# Interface mutations in a minibinder against a DUF2642 domain-containing protein

The target was a DUF2642 domain-containing protein from Bacteroidota, possibly a single domain of it: MDSRITLQVDTSFLEILESCLQQEAKVHLLIDENGLVRMEGLIDGIYKDASGTYIELKEGRRVVISTIVAVNGIFRPEYGEC

The starting design was a 78-residue minibinder: MSLEERLKRILEEAGGELLEFDEDYMVAARIRGNPLMIWRDDGILNATMNVKDPNDEEAIEVLRRVAEIFEKYLEARQ

Folding the sequences together gives this model.
């Protein structure tokens, strides 16, 4: 099995999502929708409305960024804190 | 000893903690405030960590060790 090690320094979700959109790279998401749900796909766009920022995947699924726990293996910095 | 228990012990010895575990897909953990995830995609095992100090060799070594253990586990299952 091939393996890759990636280190990110203080990177935000929006930066990762914008990069994936611009590079047409597949995004891997962990989402907290009544439990952890895995989702992956190509980003069709990143949009903002009055309730917050969301992405749309090319399959038509909408994901609100506030529900995202991790993007491409980068966890939300405050995940597991309380 | 299960894989989950083995990984938990290794992380705790390094001053970290296991956050989430799915034996078919991912390990999510934290090492001294550095969140990490080892996850499988399309036959490639990805090990990622969001580091505060990119020269924290101990944290990087723990990431590598955990990733290697998970990789061998997945390979044994084909």

In the starting model, binder strand 4 paired through backbone hydrogen bonds with the target's N-terminal segment, from Asp2 to Gln8, while binder helix 2 covered target Met1, Ile5 and Leu7. Binder strands 1 to 3 lay across a largely hydrophobic target surface formed by Leu30, Leu36, Gly73, Phe75 and Tyr79, bordered by Lys26, His28, Arg38 and Glu40.

All structures and binding outcomes described here were predicted by computation, and none was measured. Each mutant was made from and compared with the reference, the best design up to that point, which was initially the starting design. Mutations always refer to the binder.

## The paired strand and the sheet face

The mutant L19A+L45A was predicted to bind more weakly. Binder Leu19, on strand 1, had rested against target Tyr79, and binder Leu45, on strand 4, against target Met1 and Ser3. Alanine removed much of the nonpolar surface at both sites, but no reliable complex emerged and the two effects could not be separated.

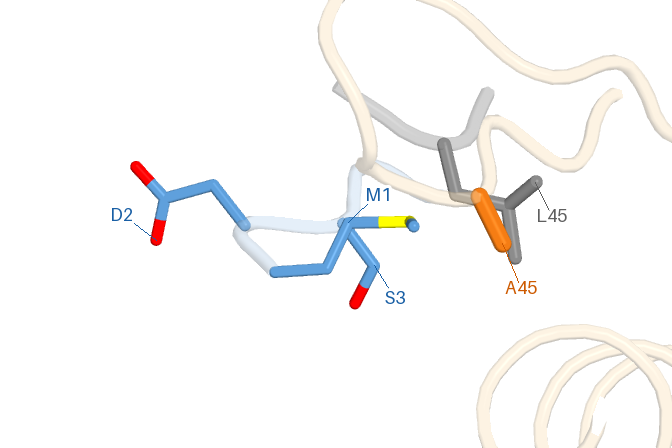
L45A overlaid on the reference pose, with the old side chain in gray, the new one in orange and target Met1, Asp2 and Ser3 in blue. In every panel, a dashed line is a polar contact in that particular model; a bond that most other predictions lack is treated as absent in the text.

L45N alone was predicted to be tolerated, leaving the reference unchanged. Asparagine kept the backbone hydrogen bond to target Arg4 but lost the one to Asp2, along with the contacts to Met1 and Ser3. Binder Leu74 also left target Met1, while binder Glu71 gained a hydrogen bond to target Ser3. This end of the pairing apparently could loosen at little cost.

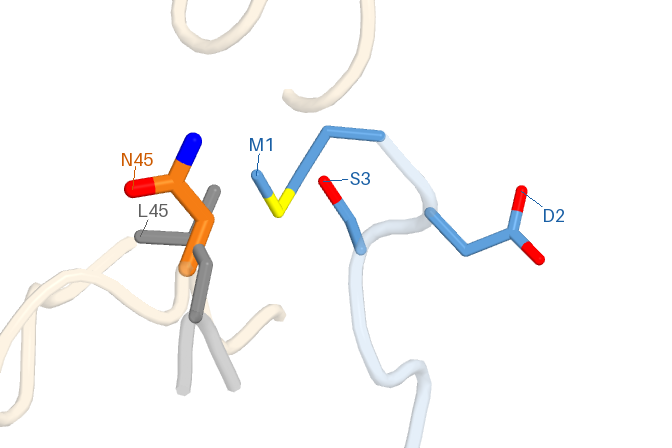
L45N beside target Met1, Asp2 and Ser3.

With E20D+P35S, computed binding went down. Binder Glu20, on strand 1, had touched target Leu36, and binder Pro35, on strand 3, had met target Phe75. The mutant could not be placed with confidence, but both replacements offered less hydrocarbon to these nonpolar partners, a possible reason for the decline.

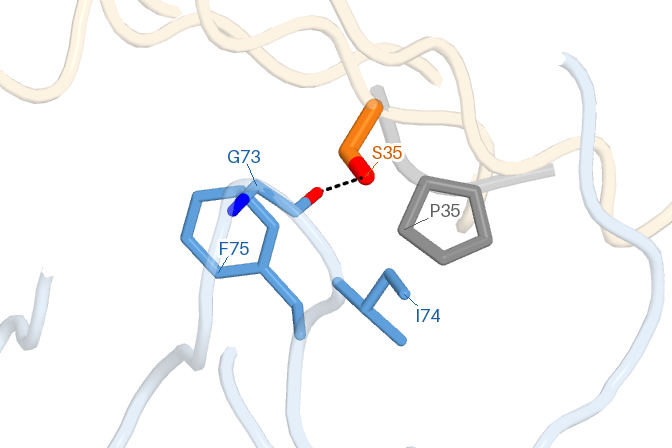
P35S near target Gly73, Ile74 and Phe75.

Predicted affinity fell for E20V+A28F+M37I. Besides changing the neighbour of target Leu36, this mutant enlarged binder Ala28, which faced target Phe75 from strand 2, and replaced binder Met37, which reached from strand 3 to target Leu30, Gly73 and Phe75. A bulky ring or a less flexible branched chain may have fitted poorly, although there was no dependable structure to show it.

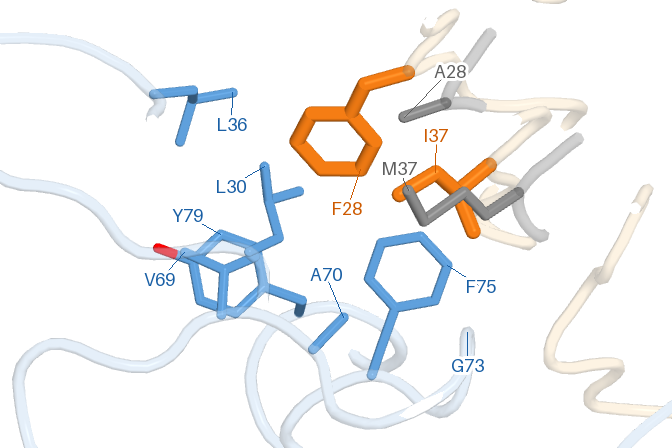
M37I and A28F among target residues including Leu30, Gly73 and Phe75.

The single mutation R40Y was predicted to be harmful. Binder Arg40, on strand 3, had only grazed target Met1, and the mutant's binding mode was uncertain. The contacts did not explain the result.

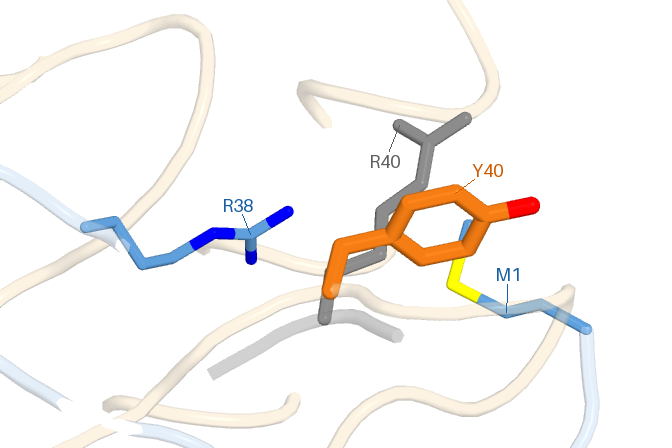
R40Y with target Met1 and Arg38.

L36F+T48I+R64N lowered computed binding. On the binder, Leu36 of strand 3 had scarcely reached target Phe75, Thr48 of strand 4 had contacted target Ile74 and hydrogen-bonded to the Gly73 backbone, and Arg64 of helix 2 had leaned on target Ile5. Added bulk in the sheet or reduced reach from the helix could have been responsible, but no trustworthy model distinguished them.

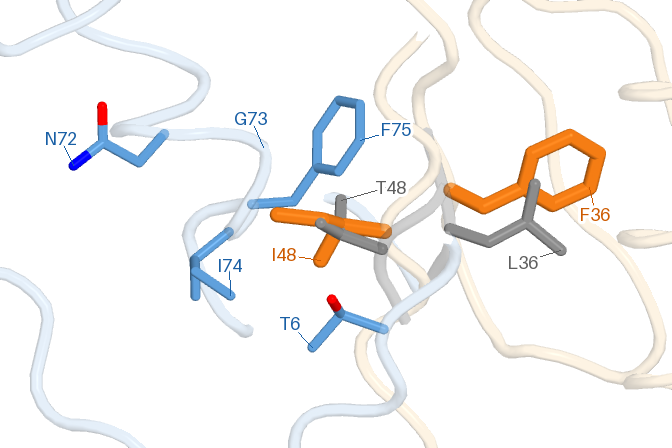
T48I and L36F near target Thr6, Gly73, Ile74 and Phe75.

L19F+E20N+N46G was predicted to be damaging. It changed the binder residues facing target Tyr79 and Leu36, together with Asn46 on strand 4, which had only brushed target Arg4. The complex was poorly defined. Glycine generally destabilises strands, so a cost at position 46 was plausible despite its marginal contact.

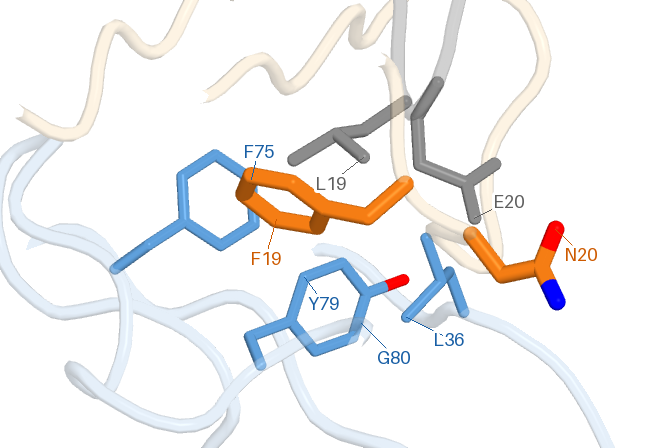
L19F and E20N overlaid on the reference pose, near target Leu36, Phe75 and Tyr79.

## The charged border and the outer strands

For A28E+D41N+R64F, predicted affinity fell. Binder Asp41, on strand 3, had formed a salt bridge with target Lys26, which neutral asparagine could not preserve. The other mutations put a charge where alanine had met target Phe75 and a rigid ring where arginine had met target Ile5. Any of these might have contributed, and the mutant had no reliable placement.

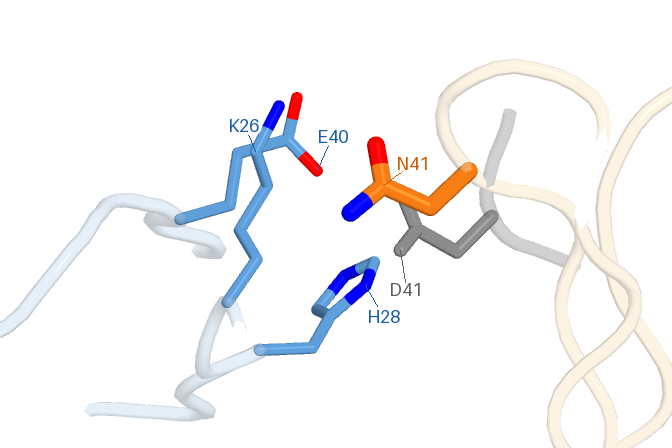
D41N beside target Lys26, His28 and Glu40.

D41K by itself was predicted to be harmful. The original aspartate lay near both target Lys26 and the like-charged Glu40, so reversing its charge could in principle have exchanged one partner for the other. No convincing complex formed, suggesting that attraction to Lys26 mattered more than repulsion from Glu40.

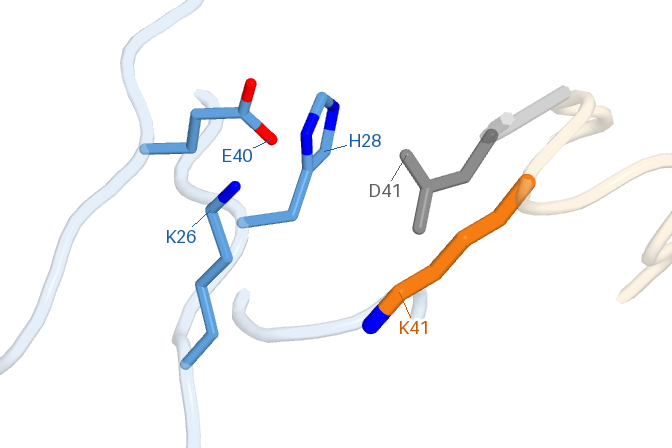
D41K with target Lys26, His28 and Glu40.

E20R was predicted to be harmless, though it was not carried forward. Arginine lay against target Leu36 as glutamate had, and binder Val51 gained a backbone hydrogen bond to target Asp10. The indifference to charge suggested that position 20 engaged the leucine through the aliphatic part of its side chain.

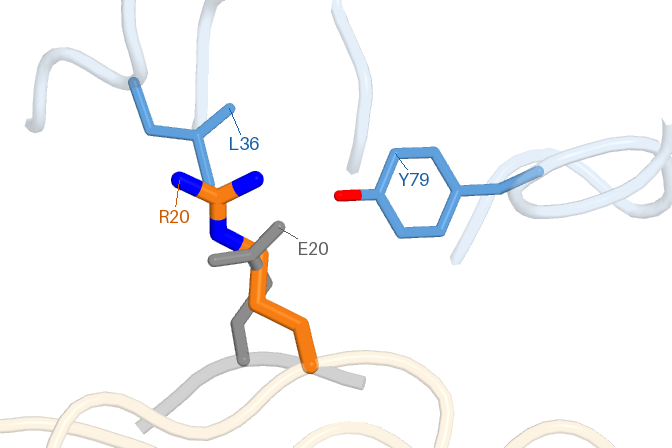
E20R near target Leu36 and Tyr79.

Computed binding went down with L19Q+R40K. Glutamine introduced a polar amide where binder Leu19 had met target Tyr79, whereas lysine conserved the charge of a position with little target contact. The first was the larger chemical change, but neither was isolated and the mutant's pose remained unresolved.

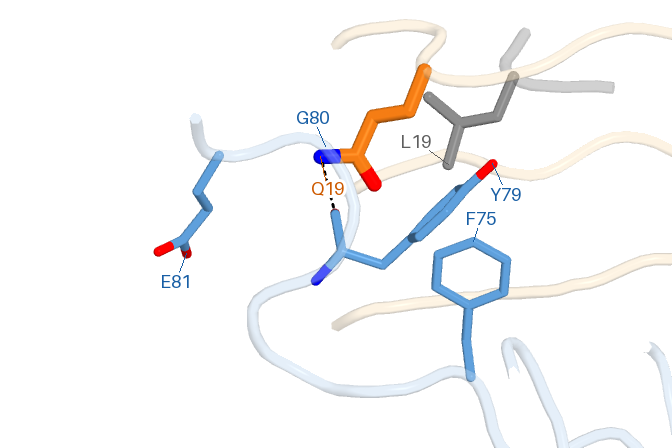
L19Q near target Phe75, Tyr79, Gly80 and Glu81.

M26V+D41Y+I44H was predicted to bind more weakly. Binder Met26, on strand 2, had covered target Leu30, and binder Ile44, on strand 4, had lain along target Asp2 and Arg4. The new contacts could not be established. Removing the carboxylate that paired with target Lys26 was an explanation consistent with D41K, although the other mutations may have contributed.

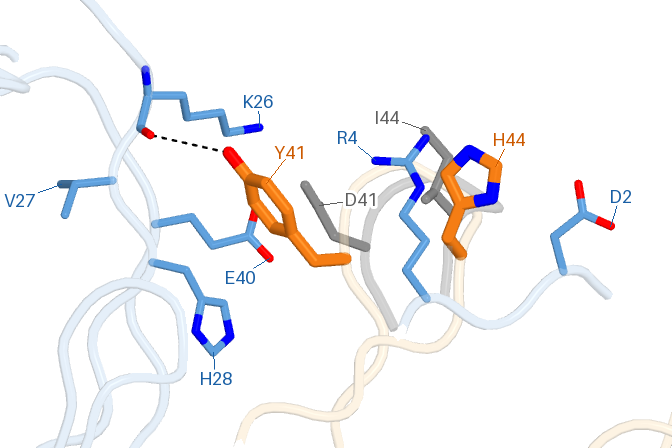
D41Y and I44H with target residues including Asp2, Arg4, Lys26 and His28.

R30L+M49H reduced predicted affinity. Binder Arg30, on strand 2, had hydrogen-bonded to the backbone of target Tyr79, which a leucine side chain could not do. Binder Met49, on strand 4, had paired with target Thr6 and Gln8 and touched Leu7, a neighbour probably less suited to polar histidine. With no credible complex, both explanations stayed open.

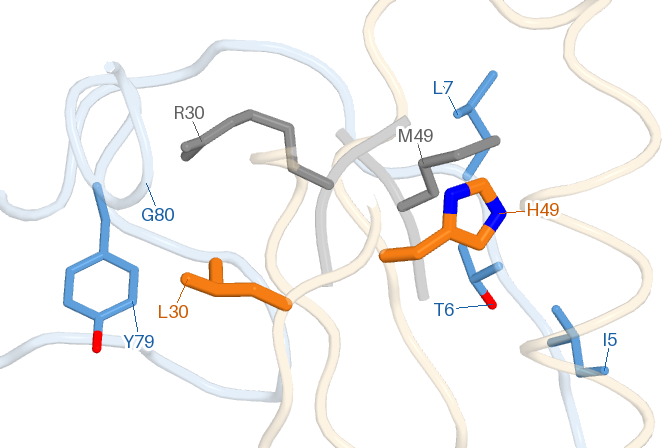
M49H and R30L near target Thr6, Leu7 and Tyr79.

E20F+R40V+N50Q was predicted to bind more tightly and became the reference. Binder Phe20 extended the contact with target Leu36 to Leu30 and Arg38, as suited a broad nonpolar ring. Binder Gln50 stayed against target Ile74 but hydrogen-bonded to the backbone of Phe75 instead of Asp10, while binder Val40 only skimmed target His28.

Elsewhere, binder Met26, Met37 and Asp41 gained close contacts with target Arg38, Asn72 and Lys26, respectively, and binder Leu19 lost target Tyr79. Phe20 and Gln50 seemed the likeliest contributors, but neither was tested alone.

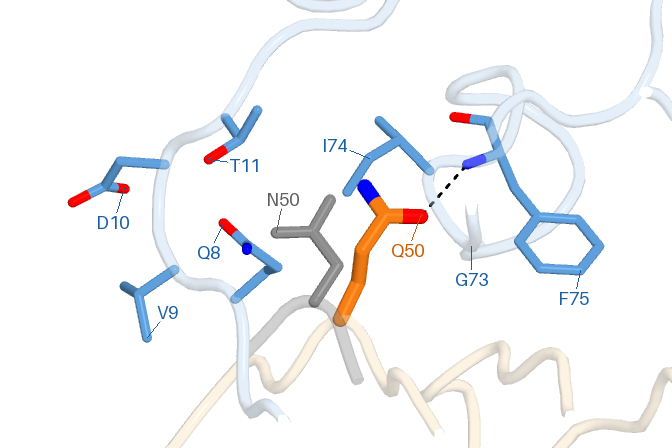
N50Q among target residues including Asp10, Ile74 and Phe75.

## Strand 4 and helix 2 at the target's N-terminus

With L45F+M49I+Q50S, predicted affinity fell sharply. All three positions lay on binder strand 4, where Leu45 had contacted target Met1 and Ser3, Met49 had covered target Leu7, and Gln50 had bonded to the backbone of target Phe75. Serine was probably too short for that bond, and the reshaped hydrophobic residues may have disturbed the pairing, but no reliable structure confirmed either idea.

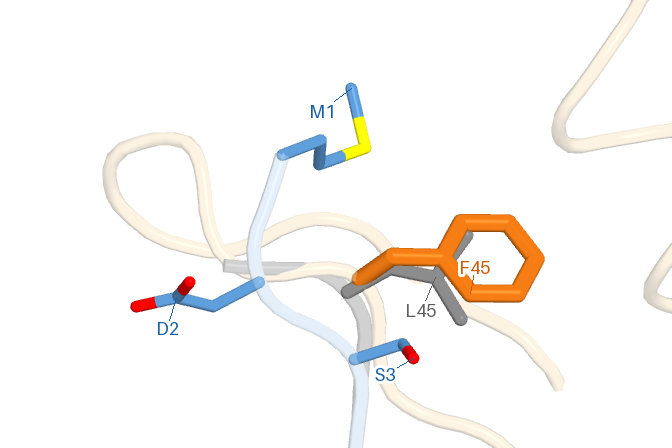
L45F beside target Met1, Asp2 and Ser3.

P35I+A47V+E71R was predicted to be severely damaging. Binder Pro35 had touched target Phe75 and Gly80, and binder Glu71 had met target Met1. Binder Ala47 sat in the middle of the paired strand, bonded to target Arg4 and Thr6 and pressed against Ile5. The mutant's placement was uncertain, though crowding at position 35 or 47 was a reasonable inference.

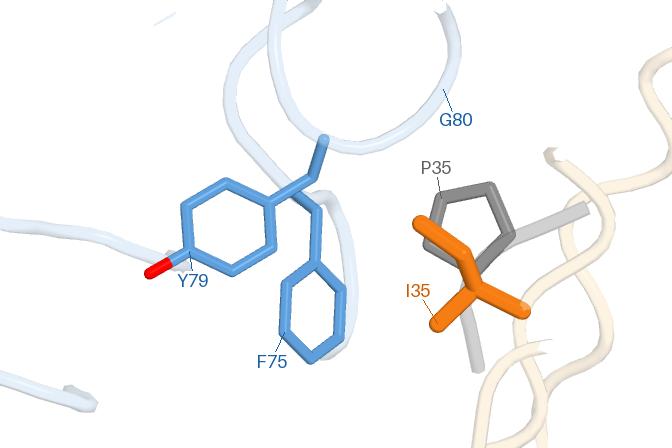
P35I near target Phe75, Tyr79 and Gly80.

E71K left computed binding about level and was not retained. The lysine, on helix 2, kept the contact with target Met1 and added a hydrogen bond to its backbone, while binder Asp41 lost its close packing with target Lys26. Positive charge at position 71 was therefore unlikely to explain the preceding decline by itself.

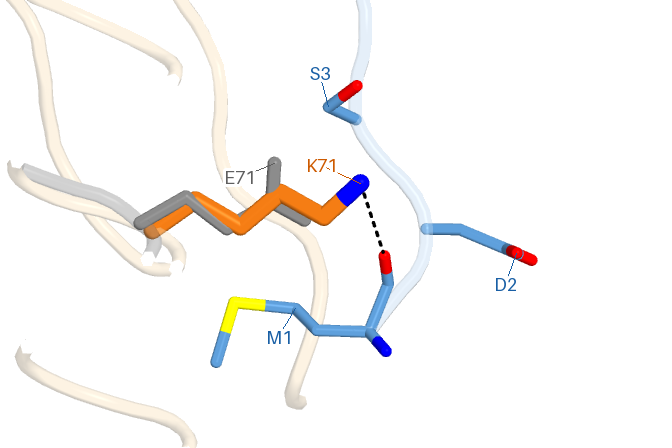
E71K with target Met1, Asp2 and Ser3.

## The sheet opposite target Arg38, His28 and Gly73

Y25H was predicted to be advantageous, and this mutant became the reference. Histidine, on strand 2, lay against target Arg38 as tyrosine had. Binder Met26 and Met37 both gained contact with target Leu30, whereas binder Asp41 no longer packed closely with target Lys26. The smaller ring may have let the sheet settle onto the hydrophobic surface.

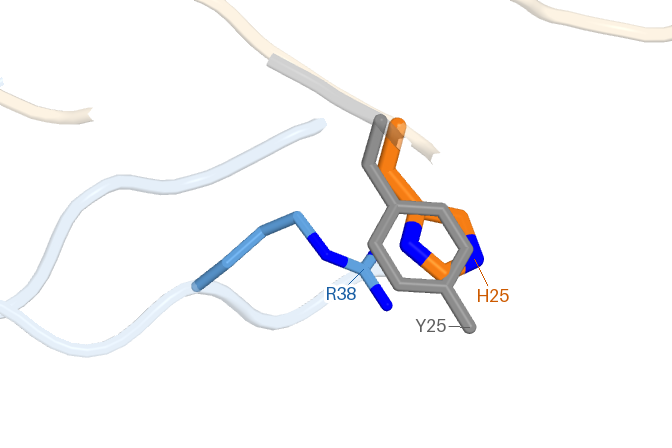
Y25H beside target Arg38.

Predicted affinity rose with W39F+T48V, and both mutations were kept. On binder strand 3, Phe39 retained tryptophan's contacts with target His28 and Asn72 but not Gly73. Binder Val48 retained threonine's contact with target Gly73 but not Thr6. Binder Asp41 gained a hydrogen bond to target His28, and binder Met37 lost target Asn72. A smaller ring and a methyl in place of a hydroxyl may have improved the local fit, although their shares could not be separated.

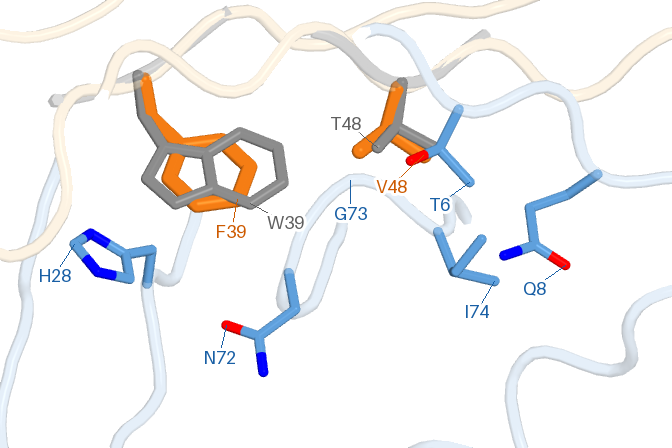
T48V and W39F near target Thr6, His28, Asn72 and Gly73.

## The interface as a whole

The best design combined E20F+Y25H+W39F+R40V+T48V+N50Q and was predicted to bind far more tightly than the starting design, with a confidently modelled interface. Its sequence was: MSLEERLKRILEEAGGELLFFDEDHMVAARIRGNPLMIFVDDGILNAVMQVKDPNDEEAIEVLRRVAEIFEKYLEARQ

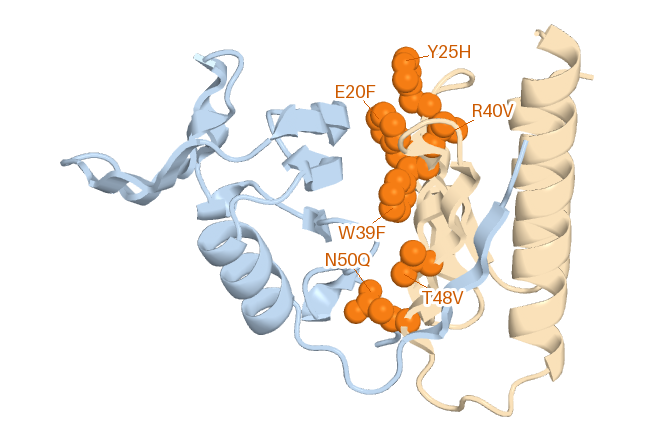
The final complex, with the target in pale blue, the binder in pale orange and side chains that differ from the start as orange spheres.

The predictions favored a binder strand paired with the target's N-terminal segment through the backbones of Leu45, Ala47, Met49 and Val51. A small side chain at position 47 faced target Ile5, nonpolar ones at 49 and 51 covered target Leu7, and Gln50 reached the backbone of target Phe75. Near target Met1 there was some latitude, since asparagine at binder position 45 and lysine at 71 were each tolerated.

Across the sheet, the models favored nonpolar coverage of target Leu30, Leu36, Gly73 and Phe75, supplied by binder Phe20, Met26, Pro35, Met37 and Val48. Compact rings at binder positions 25 and 39 met target Arg38 and His28, respectively. At the border, binder Asp41 and Asp22 formed salt bridges with target Lys26 and Arg38, and binder Arg30 bonded to the backbone of target Tyr79.

The clearest changes to avoid, each predicted to be harmful alone, were lysine at binder position 41 and tyrosine at 40. Every mutant lacking Asp41 had lower computed binding. The predictions also argued, less specifically, against enlarging binder Ala28 or Ala47 and against replacing Leu19, Pro35, Met49 or Arg64, since these changes were examined only alongside others.